# Varying a nanobody against a bacterial peptidyl-prolyl cis-trans isomerase

The surface covered by our nanobody was a pocket lined with aromatic and aliphatic side chains, with a rim of charged residues and exposed backbone. It belonged to a bacterial peptidyl-prolyl cis-trans isomerase.

Here is the target: MAEITTESGLIYEDVTPGTGDEAKAGQRVSVHYTGWLTDGTKFDSSKDRNDPFAFPLGAGHVIKGWDEGVQGMKTGGVRKLTIPPHLGYGARGAGGVIPPNATLVFEVELLQVS

And here is the starting binder: QWQLVESGGGLVQAGGSLRLSCTASGRTISKNYMGWYRQTAGNEREWVAFISYDGRINYADSVKGRFTISRDNAKNTVYLQMNSLKPEDTAVYYCARFDRVPRSGGGLIYWGQGTPVTVSS

Computed backbone of the complex, before any changes:
Amino acid sequence: MAEITTESGLIYEDVTPGTGDEAKAGQRVSVHYTGWLTDGTKFDSSKDRNDPFAFPLGAGHVIKGWDEGVQGMKTGGVRKLTIPPHLGYGARGAGGVIPPNATLVFEVELLQVS
Amino acid sequence: QWQLVESGGGLVQAGGSLRLSCTASGRTISKNYMGWYRQTAGNEREWVAFISYDGRINYADSVKGRFTISRDNAKNTVYLQMNSLKPEDTAVYYCARFDRVPRSGGGLIYWGQGTPVTVSS
Repeated sequence: MAEITTESGLIYEDVTPGTGDEAKAGQRVSVHYTGWLTDGTKFDSSKDRNDPFAFPLGAGHVIKGWDEGVQGMKTGGVRKLTIPPHLGYGARGAGGVIPPNATLVFEVELLQVS
Repeated sequence: QWQLVESGGGLVQAGGSLRLSCTASGRTISKNYMGWYRQTAGNEREWVAFISYDGRINYADSVKGRFTISRDNAKNTVYLQMNSLKPEDTAVYYCARFDRVPRSGGGLIYWGQGTPVTVSS
């Protein structure tokens, strides 16, 4: 699947196209994810905890790169997101977990839309 | 409801050591990123150390080599061993839980009441 760069600077690629319902802003979605820094360091994974993450899409409950990047996924799909700092945690980072000005890489698997 | 309770602070001479504890009640913290922060009067809380659920550890530059974070999941407790203490380490120390990295607001959600540490010269 081709890599796409949006006007915001978000980069995404559908690793596995989904076949089910499409995720749209205003819906509640459930995902598995894994996140890395660009040096390959894993900083978080819902799979390590066996604990899917559910949230209202497009509502600002997640970083901007997720609210943009999860939209348009279909259930069963896996999407790689490369999130520049202004769509993530910016210059401040996140409590030693995410350094300042970090680009974040996620693989997101859409489990359910409701 | 659940809580984080910090303990182990106190008054210590420069060069001394203290061990802080952070015990959670109401929820297990073994699957969470946990951190220590500190705050002096009139300033924002400063990050000190974190430990992830899979064992990754990081420290602020100002404490590297002197402080050690660890966890004991059986006791639902995170520790901060502070060695070679300096007067500039004087602060109220807070334990914190980090929820999920993609969650907005930095993902950092819970603070205890803090445990004061005073390092005298």

Numbering runs sequentially along each chain and follows no antibody scheme. All the structures and binding effects were computed, and none was measured. Each mutant was built on, and compared with, the best design so far, which I'll call the template.

## R56->Y

Against the starting template, R56->Y was predicted to bind worse. In the binder's CDR2, R56 had hydrogen-bonded to the backbone of target K42 and F43 and rested against F43. The tyrosine mutant could not be placed reliably, so its contacts offered no explanation.

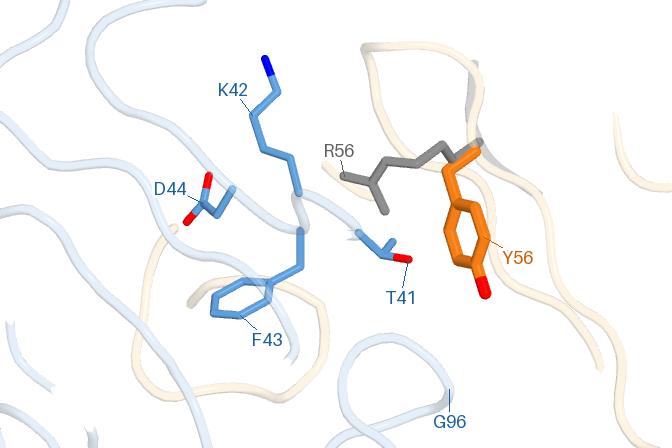
R56->Y, laid onto the template's pose near target K42 and F43, with the old side chain gray, the new one orange and target residues blue. Each close-up shows one of several predicted models, with close polar atoms joined by dashes; only those that persist from model to model count as bonds in the text.

## R56->D

When R56->D went into the binder, predicted affinity fell. Again the pose was uncertain. Aspartate cannot donate arginine's hydrogen bonds, and its charge may have been unwelcome near backbone carbonyls and target D44.

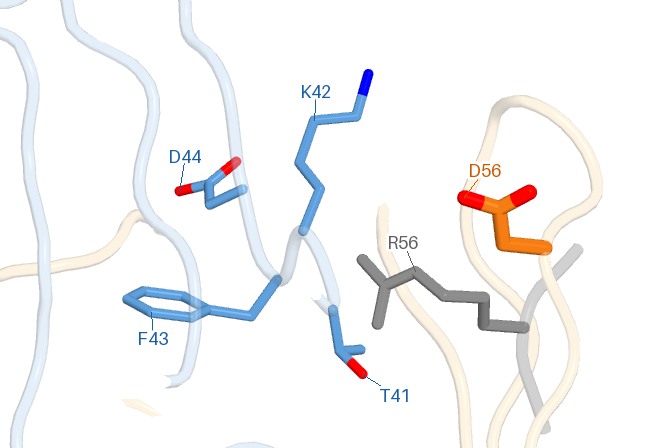
R56->D beside target K42, F43 and D44.

## R56->A

In terms of predicted binding, R56->A left the binder on par with the template, which kept its arginine. Alanine made no lasting contact, so the arginine's hydrogen bonds were apparently dispensable. Tyrosine and aspartate had more likely suffered from what they added, bulk or negative charge.

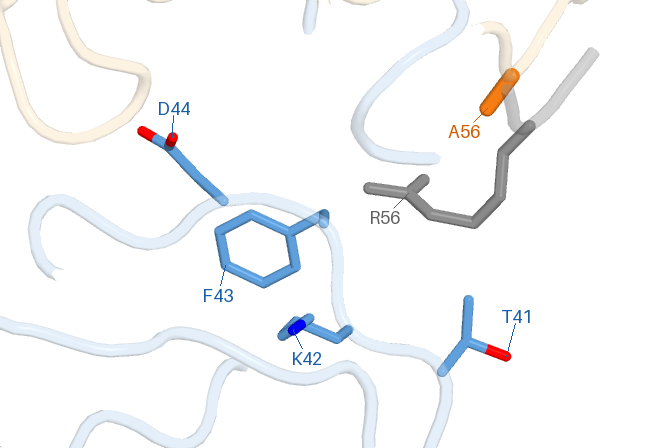
R56->A beside target K42, F43 and D44.

## V101->A

With V101->A, the binder's modelled hold on the target loosened. This CDR3 valine had nestled among target F43, D44, Y89 and I98, its backbone hydrogen-bonding to D44 and Y89. The mutant gave no trustworthy pose, though losing two methyl groups plausibly left that space underfilled.

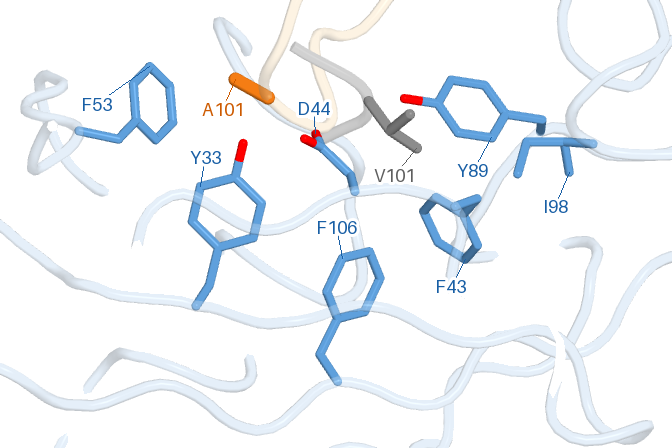
V101->A among target F43, D44, Y89 and I98.

## G107->E

Against the template, G107->E was predicted to bind far better. The CDR3 glycine had only grazed target Y89, whereas glutamate lay against target H61 and hydrogen-bonded to it. A carboxylate is a natural partner for histidine, and this new anchor on the rim probably contributed. Elsewhere, binder K31 and R100 gained contacts with target R49, while binder Y33 lost contacts with target D44. This mutant became the template.

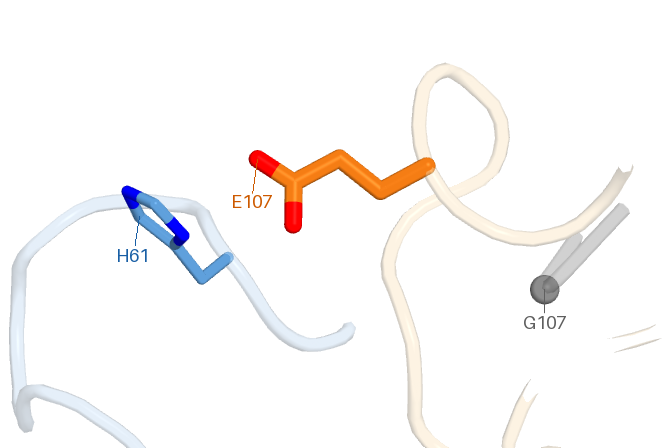
G107->E beside target H61, with the old binder laid onto the new pose.

## V101->A again

When V101->A went into the new template, predicted affinity fell. This time there was a pose to inspect. Alanine kept both backbone hydrogen bonds and still touched target F43 and D44, but it lost the packing against Y89 and I98. Binder E107 also lost its hydrogen bond to target H61. The pocket seemed to need valine's nonpolar bulk, and valine stayed.

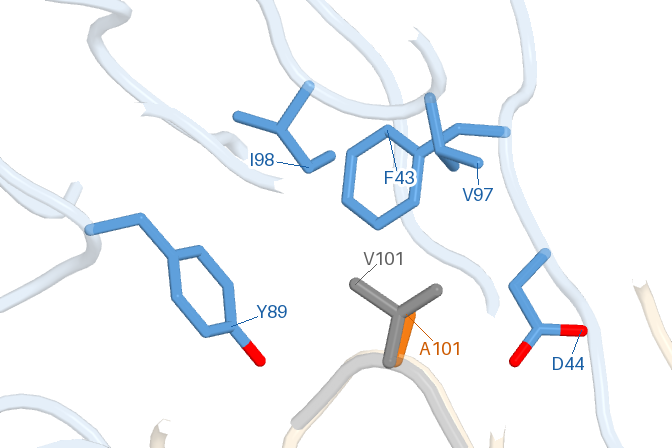
V101->A with target F43, D44, Y89, V97 and I98.

## L108->V

In terms of predicted binding, L108->V made the binder inferior to the template. The CDR3 leucine had merely brushed target Y89 and A94, and valine found no consistent partner. However, binder P102 lost contact with target F106, and binder E107 lost its hydrogen bond to target H61. A shorter, beta-branched residue may have shifted the loop. Leucine was retained.

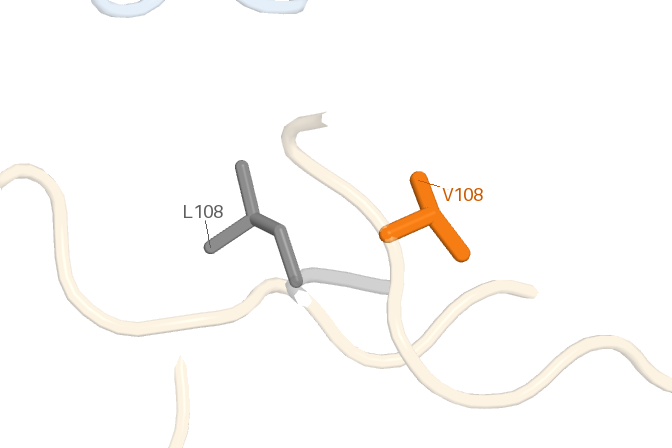
L108->V, with the old binder laid onto the new pose and no target residue near enough to draw.

## G105->E

With G105->E, the binder's modelled hold tightened. This CDR3 glycine had made only glancing contact with target Y89, and glutamate formed a salt bridge with target R92. The charge pair was one possible explanation, though replacing a flexible glycine can also steady a loop. The substitution joined E107 in the template.

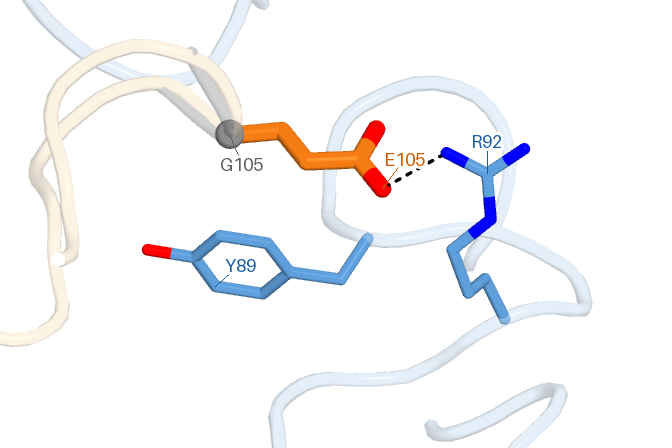
G105->E near target Y89 and R92.

## V101->K

Compared with the template, V101->K was predicted to bind far worse. Lysine abandoned valine's place among target F43, D44, Y89 and I98, giving up both backbone hydrogen bonds, and instead lay against target F53 and paired with D51. Binder R100 lost its own salt bridge to that aspartate. Presumably a long, charged side chain could not settle in the largely nonpolar site, and it displaced a neighbour on the way out. The template kept valine.

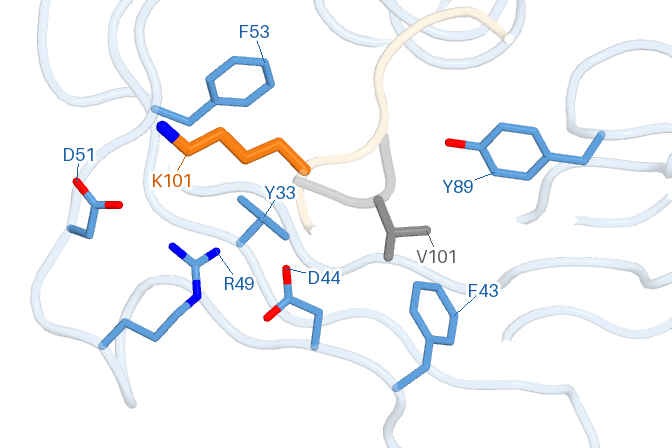
V101->K among target F43, D44, D51, F53 and Y89.

## Y33->H

When Y33->H went into the binder's CDR1, predicted affinity rose sharply. Tyrosine had hydrogen-bonded to the backbone of target F43 and leaned on F43, D44 and V97. Histidine kept only the hydrogen bond, while binder Y53 gained one to target D48.

The contacts hardly accounted for so large a gain. Perhaps a smaller polar ring fitted this edge more comfortably and let its neighbours settle. H33 was carried forward.

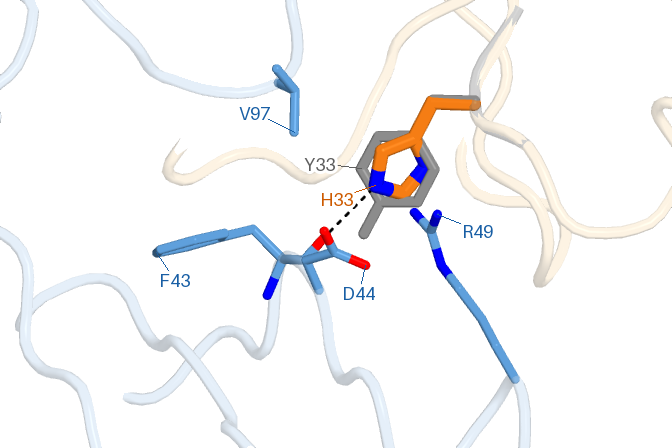
Binder Y33->H near target F43, D44, R49 and V97.

## E105->A

As far as predicted binding went, E105->A left the binder level with the template. The salt bridge to target R92 disappeared, and alanine scarcely reached target Y89. That should make you reconsider the earlier gain here, which may have owed more to removing glycine than to pairing charges. The template kept E105.

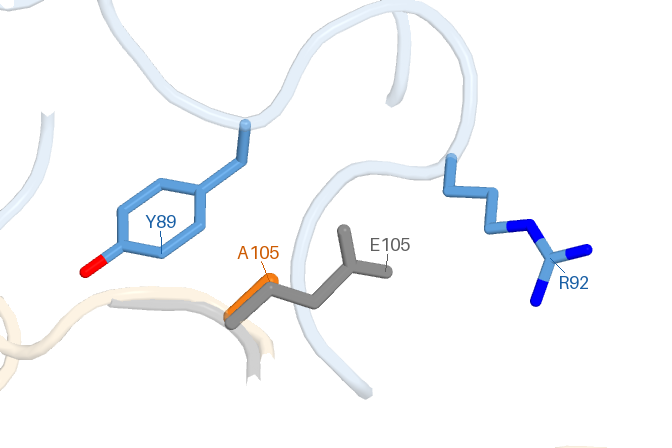
E105->A near target Y89 and R92.

## E105->Q

With E105->Q, the modelled hold was essentially unchanged. Glutamine, similar in size to glutamate but neutral, only skimmed target Y89, R92 and G93. It was a second sign that the salt bridge was optional, and the template stayed as it was.

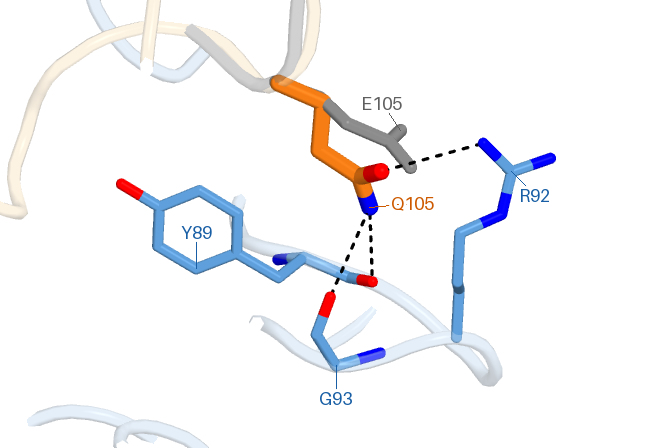
E105->Q near target Y89, R92 and G93.

## F98->R

Against the template, F98->R was predicted to bind worse. The CDR3 phenylalanine had covered target G95 and V97, whereas arginine made only faint contact with Y89, A94 and V97. Binder H33 swapped its hydrogen bond from target F43 to D44, and binder Y53 lost those to target D44 and S45. This nonpolar stretch of target loop probably suited a flat ring better than a flexible cation. F98 remained.

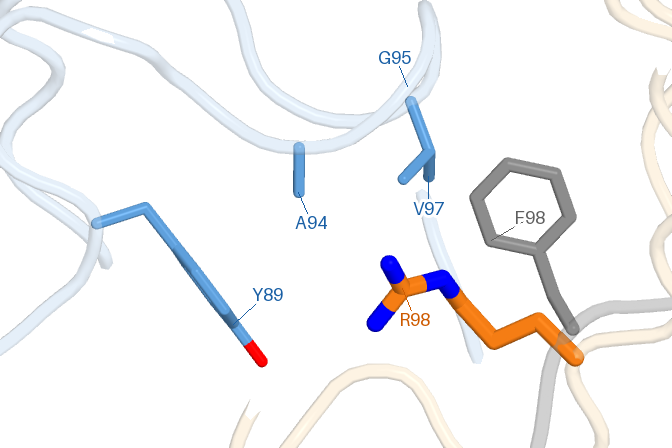
F98->R beside target Y89, A94, G95 and V97.

## P102->V

When P102->V went into CDR3, predicted affinity held. Like proline, valine sat among the target's Y33, F53, W66 and F106 and kept the backbone hydrogen bond to target I63. Its backbone also took over a bond to target Y89 from binder V101. The aromatic pocket seemed to accept either compact nonpolar residue, and proline stayed.

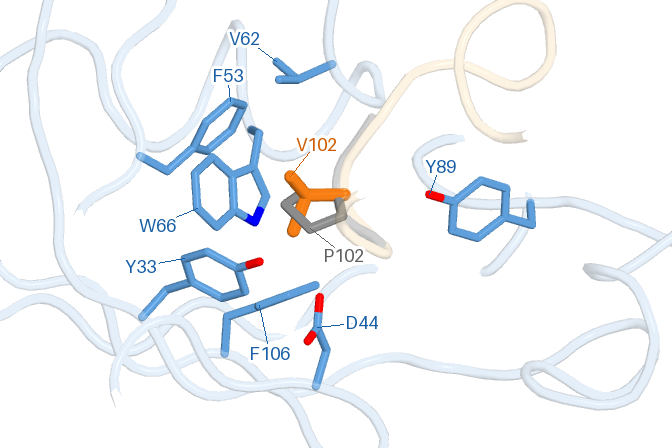
P102->V among target Y33, F53, W66, Y89 and F106.

## R56->K

In terms of predicted binding, R56->K put the binder on par with the template. Lysine lost the hydrogen bonds to the backbone of target K42 and F43 and only brushed K42. As with alanine, those bonds seemed to count for little. The template was unchanged.

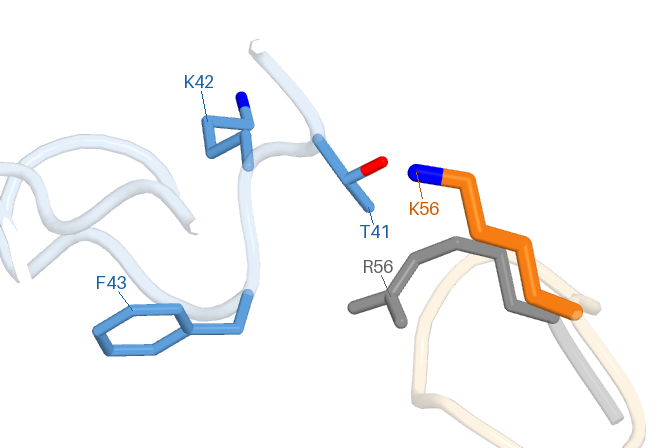
R56->K beside target T41, K42 and F43.

## H33->F

With H33->F, the binder's modelled hold loosened. Phenylalanine rested against target D44 and V97 but could not make histidine's hydrogen bond to the F43 backbone. Binder Y53 also lost its bond to target D48, and binder F98 lost contact with target V97. Nonpolar packing apparently could not replace the polar ring, so histidine stayed.

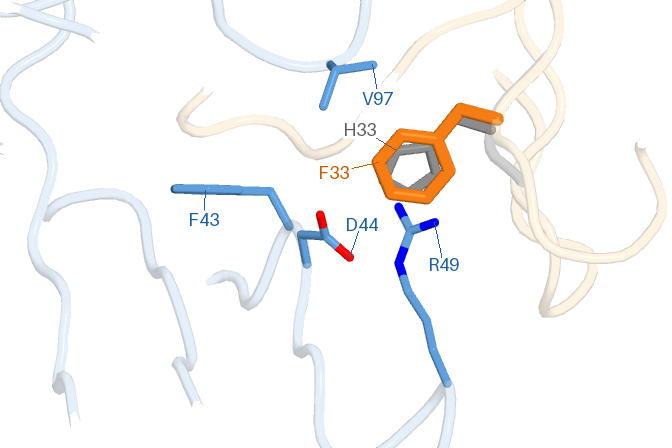
Binder H33->F near target F43, D44, R49 and V97.

## H33->V

Compared with the template, H33->V was predicted to bind worse. Valine lost the hydrogen bond to target F43 and scarcely reached V97, and binder Y53 again lost its bond to target D48. Simply being smaller than tyrosine was therefore unlikely to explain histidine's advantage. Of the residues tried, only histidine combined modest size with hydrogen bonding, and it was retained.

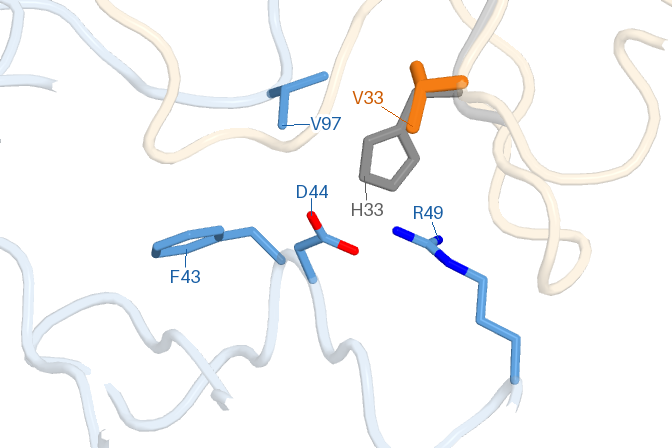
Binder H33->V near target F43, D44, R49 and V97.

## The design and its target

The best design overall carried Y33->H, G105->E and G107->E, and it was predicted to bind far better than the start, with a confidently modelled interface.

Here is its sequence: QWQLVESGGGLVQAGGSLRLSCTASGRTISKNHMGWYRQTAGNEREWVAFISYDGRINYADSVKGRFTISRDNAKNTVYLQMNSLKPEDTAVYYCARFDRVPRSEGELIYWGQGTPVTVSS

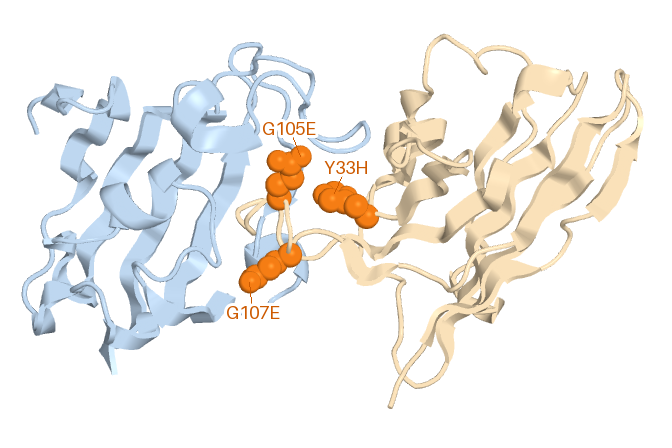
The whole final complex, with the target pale blue, the binder pale orange and the side chains that differ from the start as orange spheres.

So what did this target want from a binder? At the centre, the predictions favored compact nonpolar residues in CDR3: valine at 101 against target F43, Y89 and I98, and proline or valine at 102 in the aromatic pocket. Around them, they favored phenylalanine at 98 over target G95 and V97, histidine at 33 facing the target's F43 backbone, and glutamate at 107 beside target H61. Binder W47, F50, Y53, R100, R103 and S104 also lined the interface, but they were never varied.

There was more freedom at binder position 105, where glutamate beat glycine and alanine or glutamine matched glutamate, and at 56, where arginine, lysine and alanine were comparable. The predictions argued against tyrosine or aspartate at 56, arginine at 98, valine at 108, and a bulkier or purely nonpolar residue at 33. They also argued against shrinking V101 and, most strongly, against putting lysine in its place.